Designing a minibinder against the mitomycin resistance protein

The starting design was a 65-residue minibinder with three helices. It sat against its target, the bacterial mitomycin resistance protein, using its second and third helices and its connecting loops. All complexes described here were computed models, and all binding outcomes were predictions rather than measurements.

Target sequence: MLRVSDKRPCRLEDLPNIGKAIAGDLRSVGILNPEQLAEHEPLETFQALEPVMGHRHDPCVLYALMAVAHYLKCGEALPWWKFTTRGKELLQSTRN

Starting binder sequence: MSVEELMEYLGADEDDLDELEEAYKVLEEAYKNGSGFLEREEMEEELKAMKKLIKELKKRRKAKS

Binder residues Ala12, Leu20, Ala23, Val26, Leu27 and Met50 gathered around the target's Trp80 and Trp81. Nearby, binder Asp16 and Glu19 formed salt bridges with target Lys82, and binder Glu22 with target Lys88. From the binder's second loop, Phe37 reached a largely nonpolar target patch that included Ile22, Cys60 and Val61. In each round, the replaced residues belonged to the binder and their contact partners to the target.

1. Gly36 to Arg altered the second loop, where the glycine had made a backbone hydrogen bond with Arg56. Predicted binding went up against the starting design, and the variant became the current lead. Arg36 lost that bond and only grazed Ala21, Ile22 and Asp58, while binder Leu38 reached target Asn17. The loop may have settled differently, but the contacts did not explain the gain.

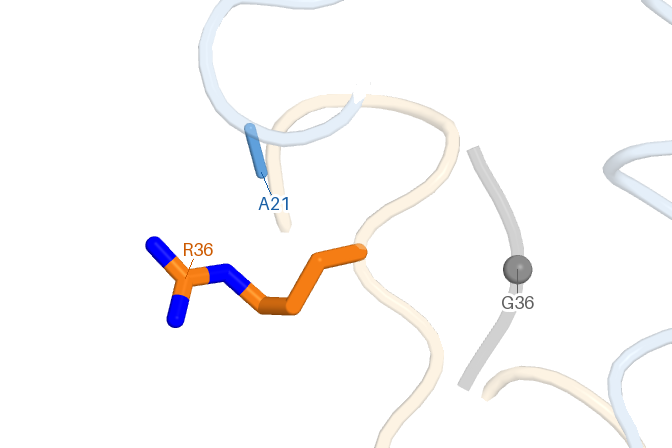
Gly36 to Arg near target Ala21, with the old binder laid onto the new pose, the old residue gray, the new orange and the target blue. Here and below, any dashes link polar atoms that lie close in one sampled model; a bond that most other predictions lack is treated as absent in the text.

2. Gly11 to Val, Ala23 to Leu and Asn33 to Asp came together. Gly11, in the first loop, had brushed Pro79 and Trp81; on helix 2, Ala23 had rested against Trp81 and Asn33 had lacked a steady partner. The predicted verdict was greatly reduced binding, and the lead stayed. The variant could not be placed reliably on the target. Crowding near Trp81 was one possible cause.

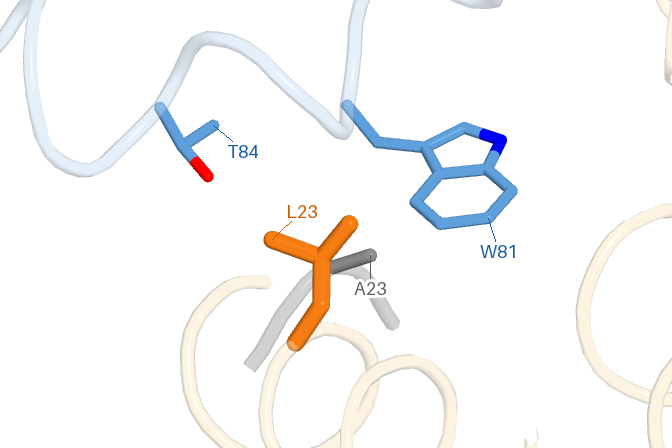
Ala23 to Leu with target Trp81 and Thr84.

3. This round combined Tyr31 to Phe, Leu38 to Met and Glu46 to Gln. Tyr31 on helix 2 had made no lasting contact, loop residue Leu38 had touched Asn17, and Glu46 on helix 3 had hydrogen-bonded to Trp80. Put simply, the binder was predicted to stick more tightly, and all three replacements entered the lead. Met38 now lay against Trp80, Gln46 kept the hydrogen bond, and Phe31 stayed clear. Flexible methionine may have suited the indole ring, though its effect was not isolated.

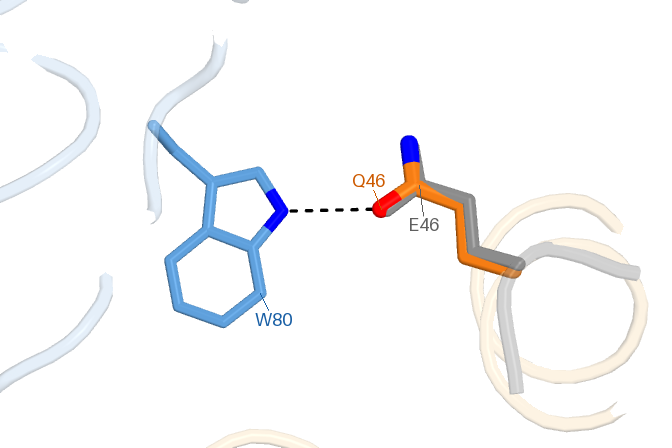
Glu46 to Gln beside target Trp80.

4. Helix 2 received Glu19 to Ile, Leu20 to Phe and Glu22 to Tyr. Glu19 and Leu20 had leaned on Trp81, and the glutamates had paired with Lys82 and Lys88, respectively. The variant was dropped, with far worse predicted binding. Ile19 and Phe20 still met Trp81, and Tyr22 hydrogen-bonded to Tyr63, but the salt bridges vanished and binder Val26 and Met38 left target Trp80. Losing polar groups at position 19, or adding bulk, may have hurt the fit.

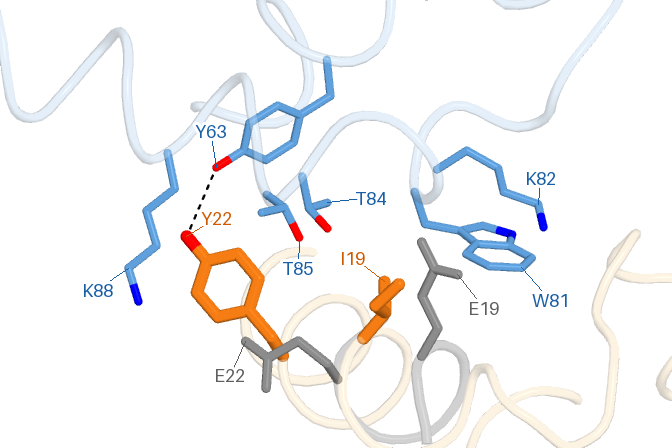
Glu19 to Ile and Glu22 to Tyr among target Tyr63, Trp81, Lys82 and Lys88.

5. Leu10 to Met changed a helix 1 residue whose backbone had hydrogen-bonded to Trp81. Computed binding was flat against the current lead, which kept its leucine. Met10 preserved the bond and added contact with Trp81, apparently to little effect. A backbone bond can often survive an exchange of similar side chains.

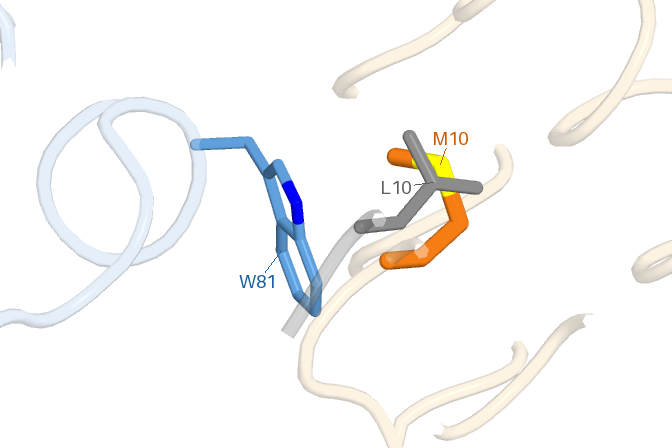
Leu10 to Met beside target Trp81.

6. Gly11 to Asn, Asp16 to Arg and Ser35 to Ala all fell in loops. Gly11 had skimmed Pro79, Trp81 and Lys82, Asp16 had touched Trp81 and paired with Lys82, and Ser35 had hydrogen-bonded to Asp58. The modeled verdict was sharply reduced binding, and the set was discarded. Asn11 met Pro79, the hydrogen bonds from binder Ser35 and Leu10 disappeared, and Arg16 put a positive charge beside Lys82. Repulsion probably contributed.

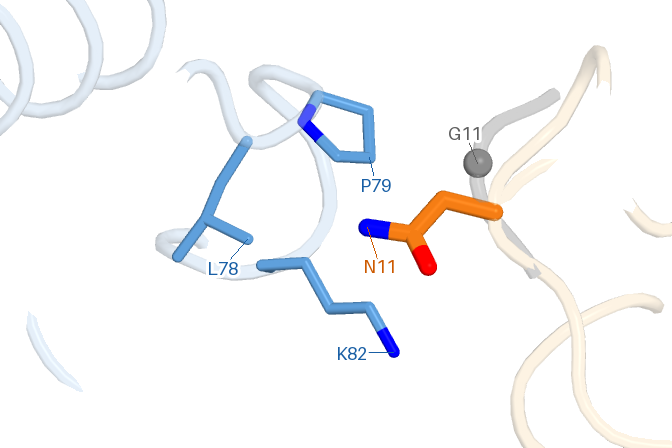
Gly11 to Asn with target Leu78, Pro79 and Lys82.

7. Asp16 to Trp was tried alone, replacing the acid that lay against Trp81 and paired with Lys82. The replacement was predicted to make the binder stick far less tightly, so Asp16 remained. Trp16 touched both target residues but could form no salt bridge, suggesting that a large aromatic surface was no substitute for the negative charge.

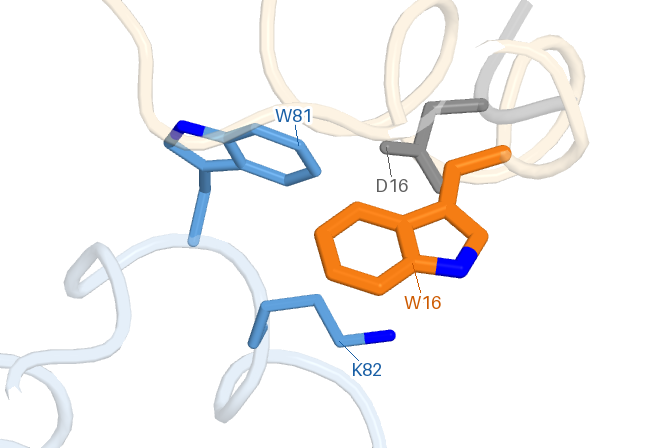
Asp16 to Trp with target Trp81 and Lys82.

8. Leu10 to Met returned with Glu19 to Tyr and Arg36 to Glu. Leu10 had bonded to Trp81 through its backbone, Glu19 had engaged Trp81 and Lys82, and Arg36 had lightly touched Ala21, Ile22, Arg56 and Asp58. The variant was dropped, being expected to bind far worse. Met10 and Tyr19 rested on Trp81 without the backbone bond or salt bridge, and Glu36 met Arg56. Since Met10 alone had been neutral, positions 19 and 36 were the likelier causes.

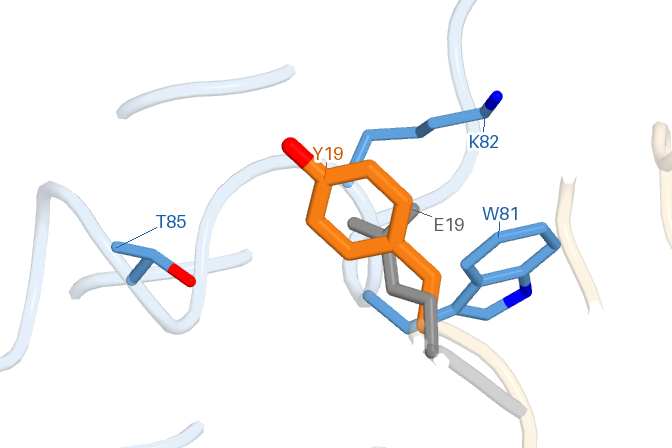
Glu19 to Tyr with target Trp81, Lys82 and Thr85.

9. The replacements were Asp16 to Asn, Arg36 to Lys and Gln46 to Gly. Asp16 had paired with Lys82, Arg36 had made only glancing contacts, and Gln46 had hydrogen-bonded to Trp80. Predicted binding went far down against the current lead, which stood. Asn16 offered Lys82 only a neutral hydrogen bond, Lys36 remained peripheral, and Gly46 lost Trp80. This again fitted a need for negative charge at position 16, although glycine could also have loosened helix 3.

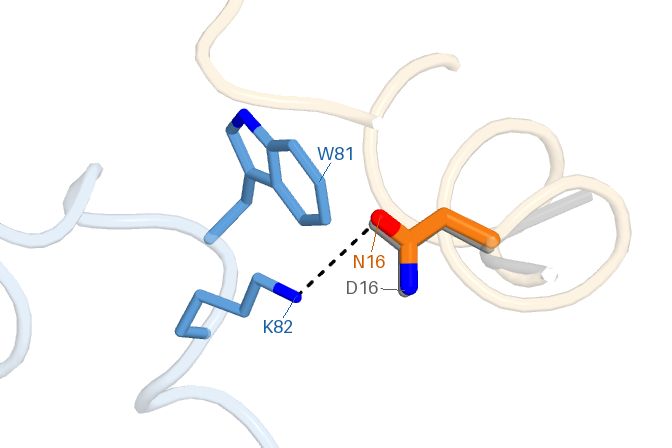
Asp16 to Asn with target Trp81 and Lys82.

10. Glu22 to Gln, Val26 to Ala and Ser65 to Gln followed. On helix 2, Glu22 had paired with Lys88 and Val26 had touched Tyr63 and Trp80; terminal Ser65 had no steady partner. The predicted verdict was improved binding, and the variant became the lead. Gln22 hydrogen-bonded to Lys88, Ala26 grazed Cys60 and Tyr63, and Gln65 stayed free. Binder Glu19 traded its Lys82 salt bridge for hydrogen bonds to the backbone of target Thr84 and Thr85 and the Thr85 side chain. The smaller alanine may have let the helix reseat, but no replacement was tested separately.

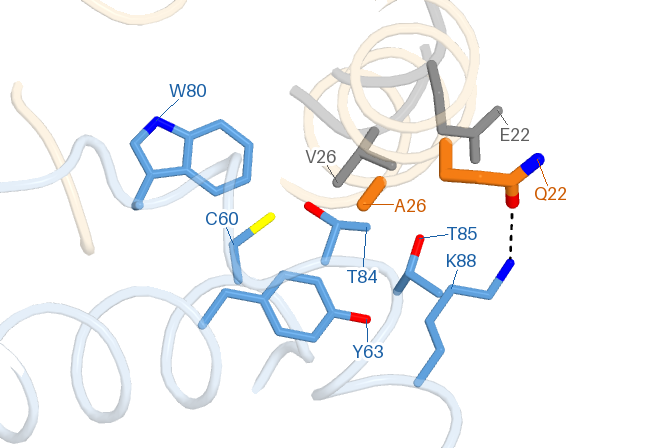
Val26 to Ala and Glu22 to Gln among target Cys60, Tyr63, Trp80 and Lys88.

11. Leu20 to Val, Leu27 to Gln and Gly34 to Met were combined. The two helix 2 leucines had covered Trp81 and Trp80, respectively, and loop residue Gly34 had brushed Arg56. Put simply, the binder was expected to stick much less tightly, and the lead was retained. No dependable bound arrangement emerged. Shortening one leucine and making the other polar may have weakened the nonpolar seat for the tryptophans.

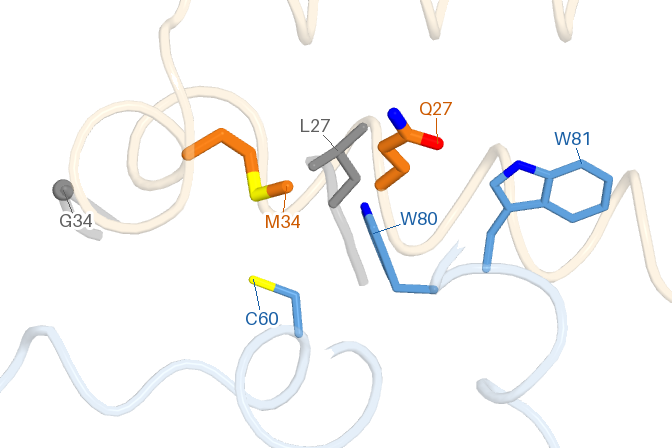
Leu27 to Gln and Gly34 to Met with target Cys60, Trp80 and Trp81.

12. This round brought Gly11 to Leu, Ala30 to Gly and Asn33 to Asp. Gly11 had skimmed Pro79, Trp81 and Lys82; on helix 2, Ala30 had sat against Asp58 and Cys60, and Asn33 had grazed His55. The variant was dropped for worse predicted binding. Leu11 gained contact with Pro79 and a backbone bond to Lys82, and Asp33 still grazed His55, but Gly30 lost Cys60. Binder Glu19 and Phe37 also slipped off target Trp81 and Ile22, respectively. These losses possibly outweighed the gains.

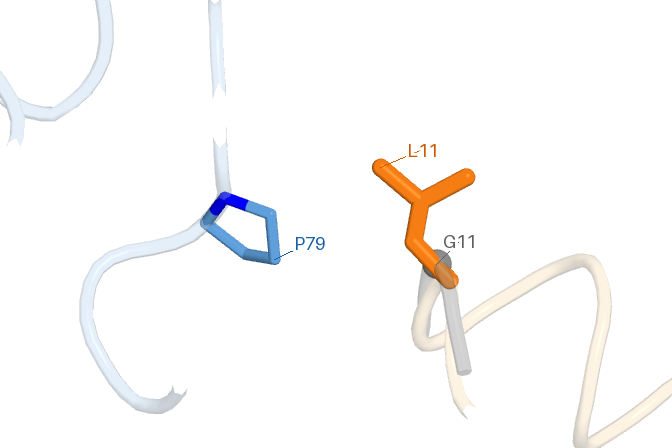
Gly11 to Leu beside target Pro79.

13. Asp16 to Lys, Ala23 to Leu and Leu27 to Phe came next. Asp16 had engaged Trp81 and Lys82, Ala23 both tryptophans, and Leu27 Trp80. Modeled binding fell far below that of the current lead, which was kept. Leu23 and Phe27 additionally reached Thr84 and Cys60, respectively, but Lys16 had no stable partner, and binder Leu10, Ala12 and Glu19 lost contacts with target Trp81. Charge reversal and added bulk may both have disturbed this region.

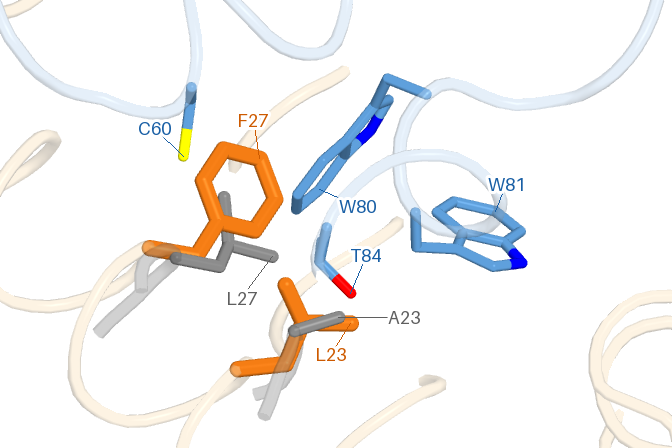
Ala23 to Leu and Leu27 to Phe with target Cys60, Trp80, Trp81 and Thr84.

14. Asp13 to Ser changed a first-loop residue with no lasting target contact. The computed verdict was essentially unchanged binding, and the replacement was not carried forward. Ser13 found no partner either, which suggested that this acid, unlike nearby Asp16, contributed little to the interface.

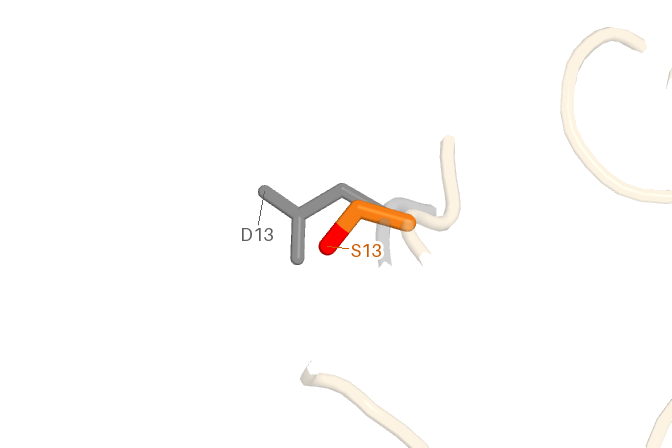
Asp13 to Ser, with no target residue close enough to draw.

15. Gln22 to Leu was joined by Glu29 to Asp and Lys62 to Ala. Gln22 had hydrogen-bonded to Lys88, while Glu29 on helix 2 and Lys62 on helix 3 had lacked steady contacts. The binder was predicted to stick about as before, and the lead stayed. Leu22 only brushed Thr84, Thr85 and Lys88, and the other two remained unengaged. The Lys88 bond seemed dispensable, though new packing of binder Glu19 against target Thr84 may have compensated.

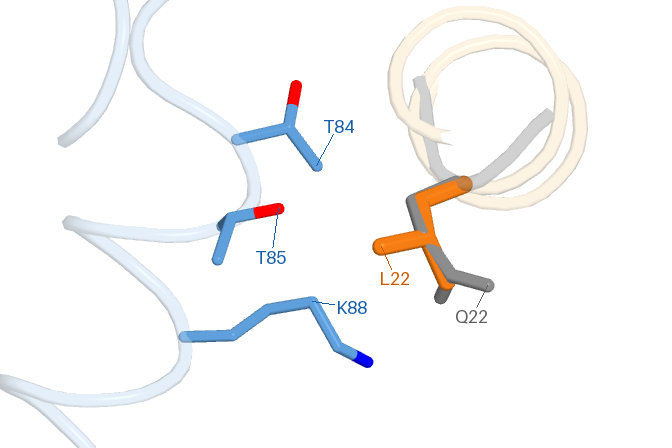
Gln22 to Leu with target Thr84, Thr85 and Lys88.

16. Glu19 to Asp, Met38 to Tyr and Gln46 to Met were made together. Glu19 had touched Trp81 and Lys82 and bonded to Thr84 and Thr85; Met38 had lain against Trp80, and Gln46 had hydrogen-bonded to it. The variant was dropped, with much worse predicted binding. Asp19 retained Trp81 and a bond to Thr85 but lost the bonds to the target backbone, probably because it was too short. Roles at Trp80 were swapped, with Tyr38 hydrogen-bonding and Met46 packing, which may also have been costly.

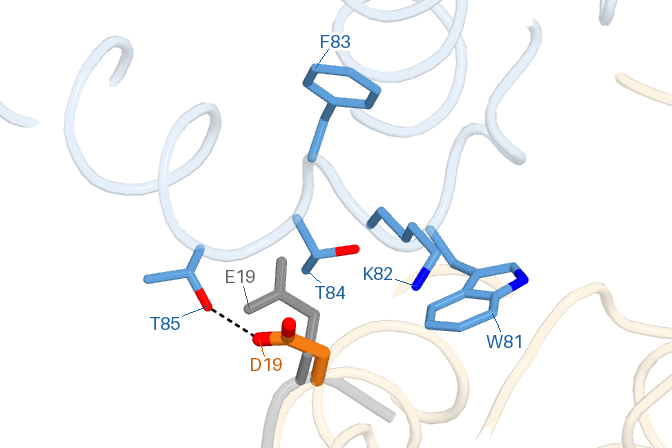
Glu19 to Asp with target Trp81, Lys82, Thr84 and Thr85.

The best design overall was the lead from round 10, which was predicted to bind far better than the start, with a confidently modeled interface. It carried Glu22 to Gln, Val26 to Ala, Tyr31 to Phe, Gly36 to Arg, Leu38 to Met, Glu46 to Gln and Ser65 to Gln.

Final binder sequence: MSVEELMEYLGADEDDLDELEQAYKALEEAFKNGSRFMEREEMEEQLKAMKKLIKELKKRRKAKQ

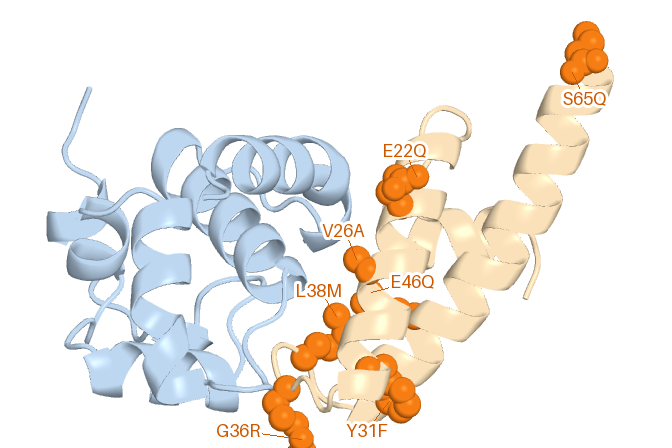
The whole final complex, with the target pale blue, the binder pale orange and side chains that differ from the start as orange spheres.

The predictions favored a binder that enclosed target Trp80 and Trp81 in a close nonpolar fit: alanines at binder positions 12 and 23, leucines at 20 and 27, and methionines at 38 and 50, with a hydrogen-bonding side chain at 46. Binder Phe37, which was never varied, covered the target patch around Ile22, Cys60 and Val61, while small Ala30 and polar Ser35 met target Asp58.

The clearest predicted preference was for aspartate at binder position 16, opposite target Lys82. Glutamate was favored at 19, apparently for its reach to the backbone of target Thr84 and Thr85, alongside an uncharged residue at 22 and a small one at 26. The models argued against positive or neutral residues at 16, shorter or hydrophobic ones at 19, extra bulk at 11 and 23, and replacing the leucines at 20 and 27. Apart from position 16, these warnings rested on combined replacements and were therefore less certain.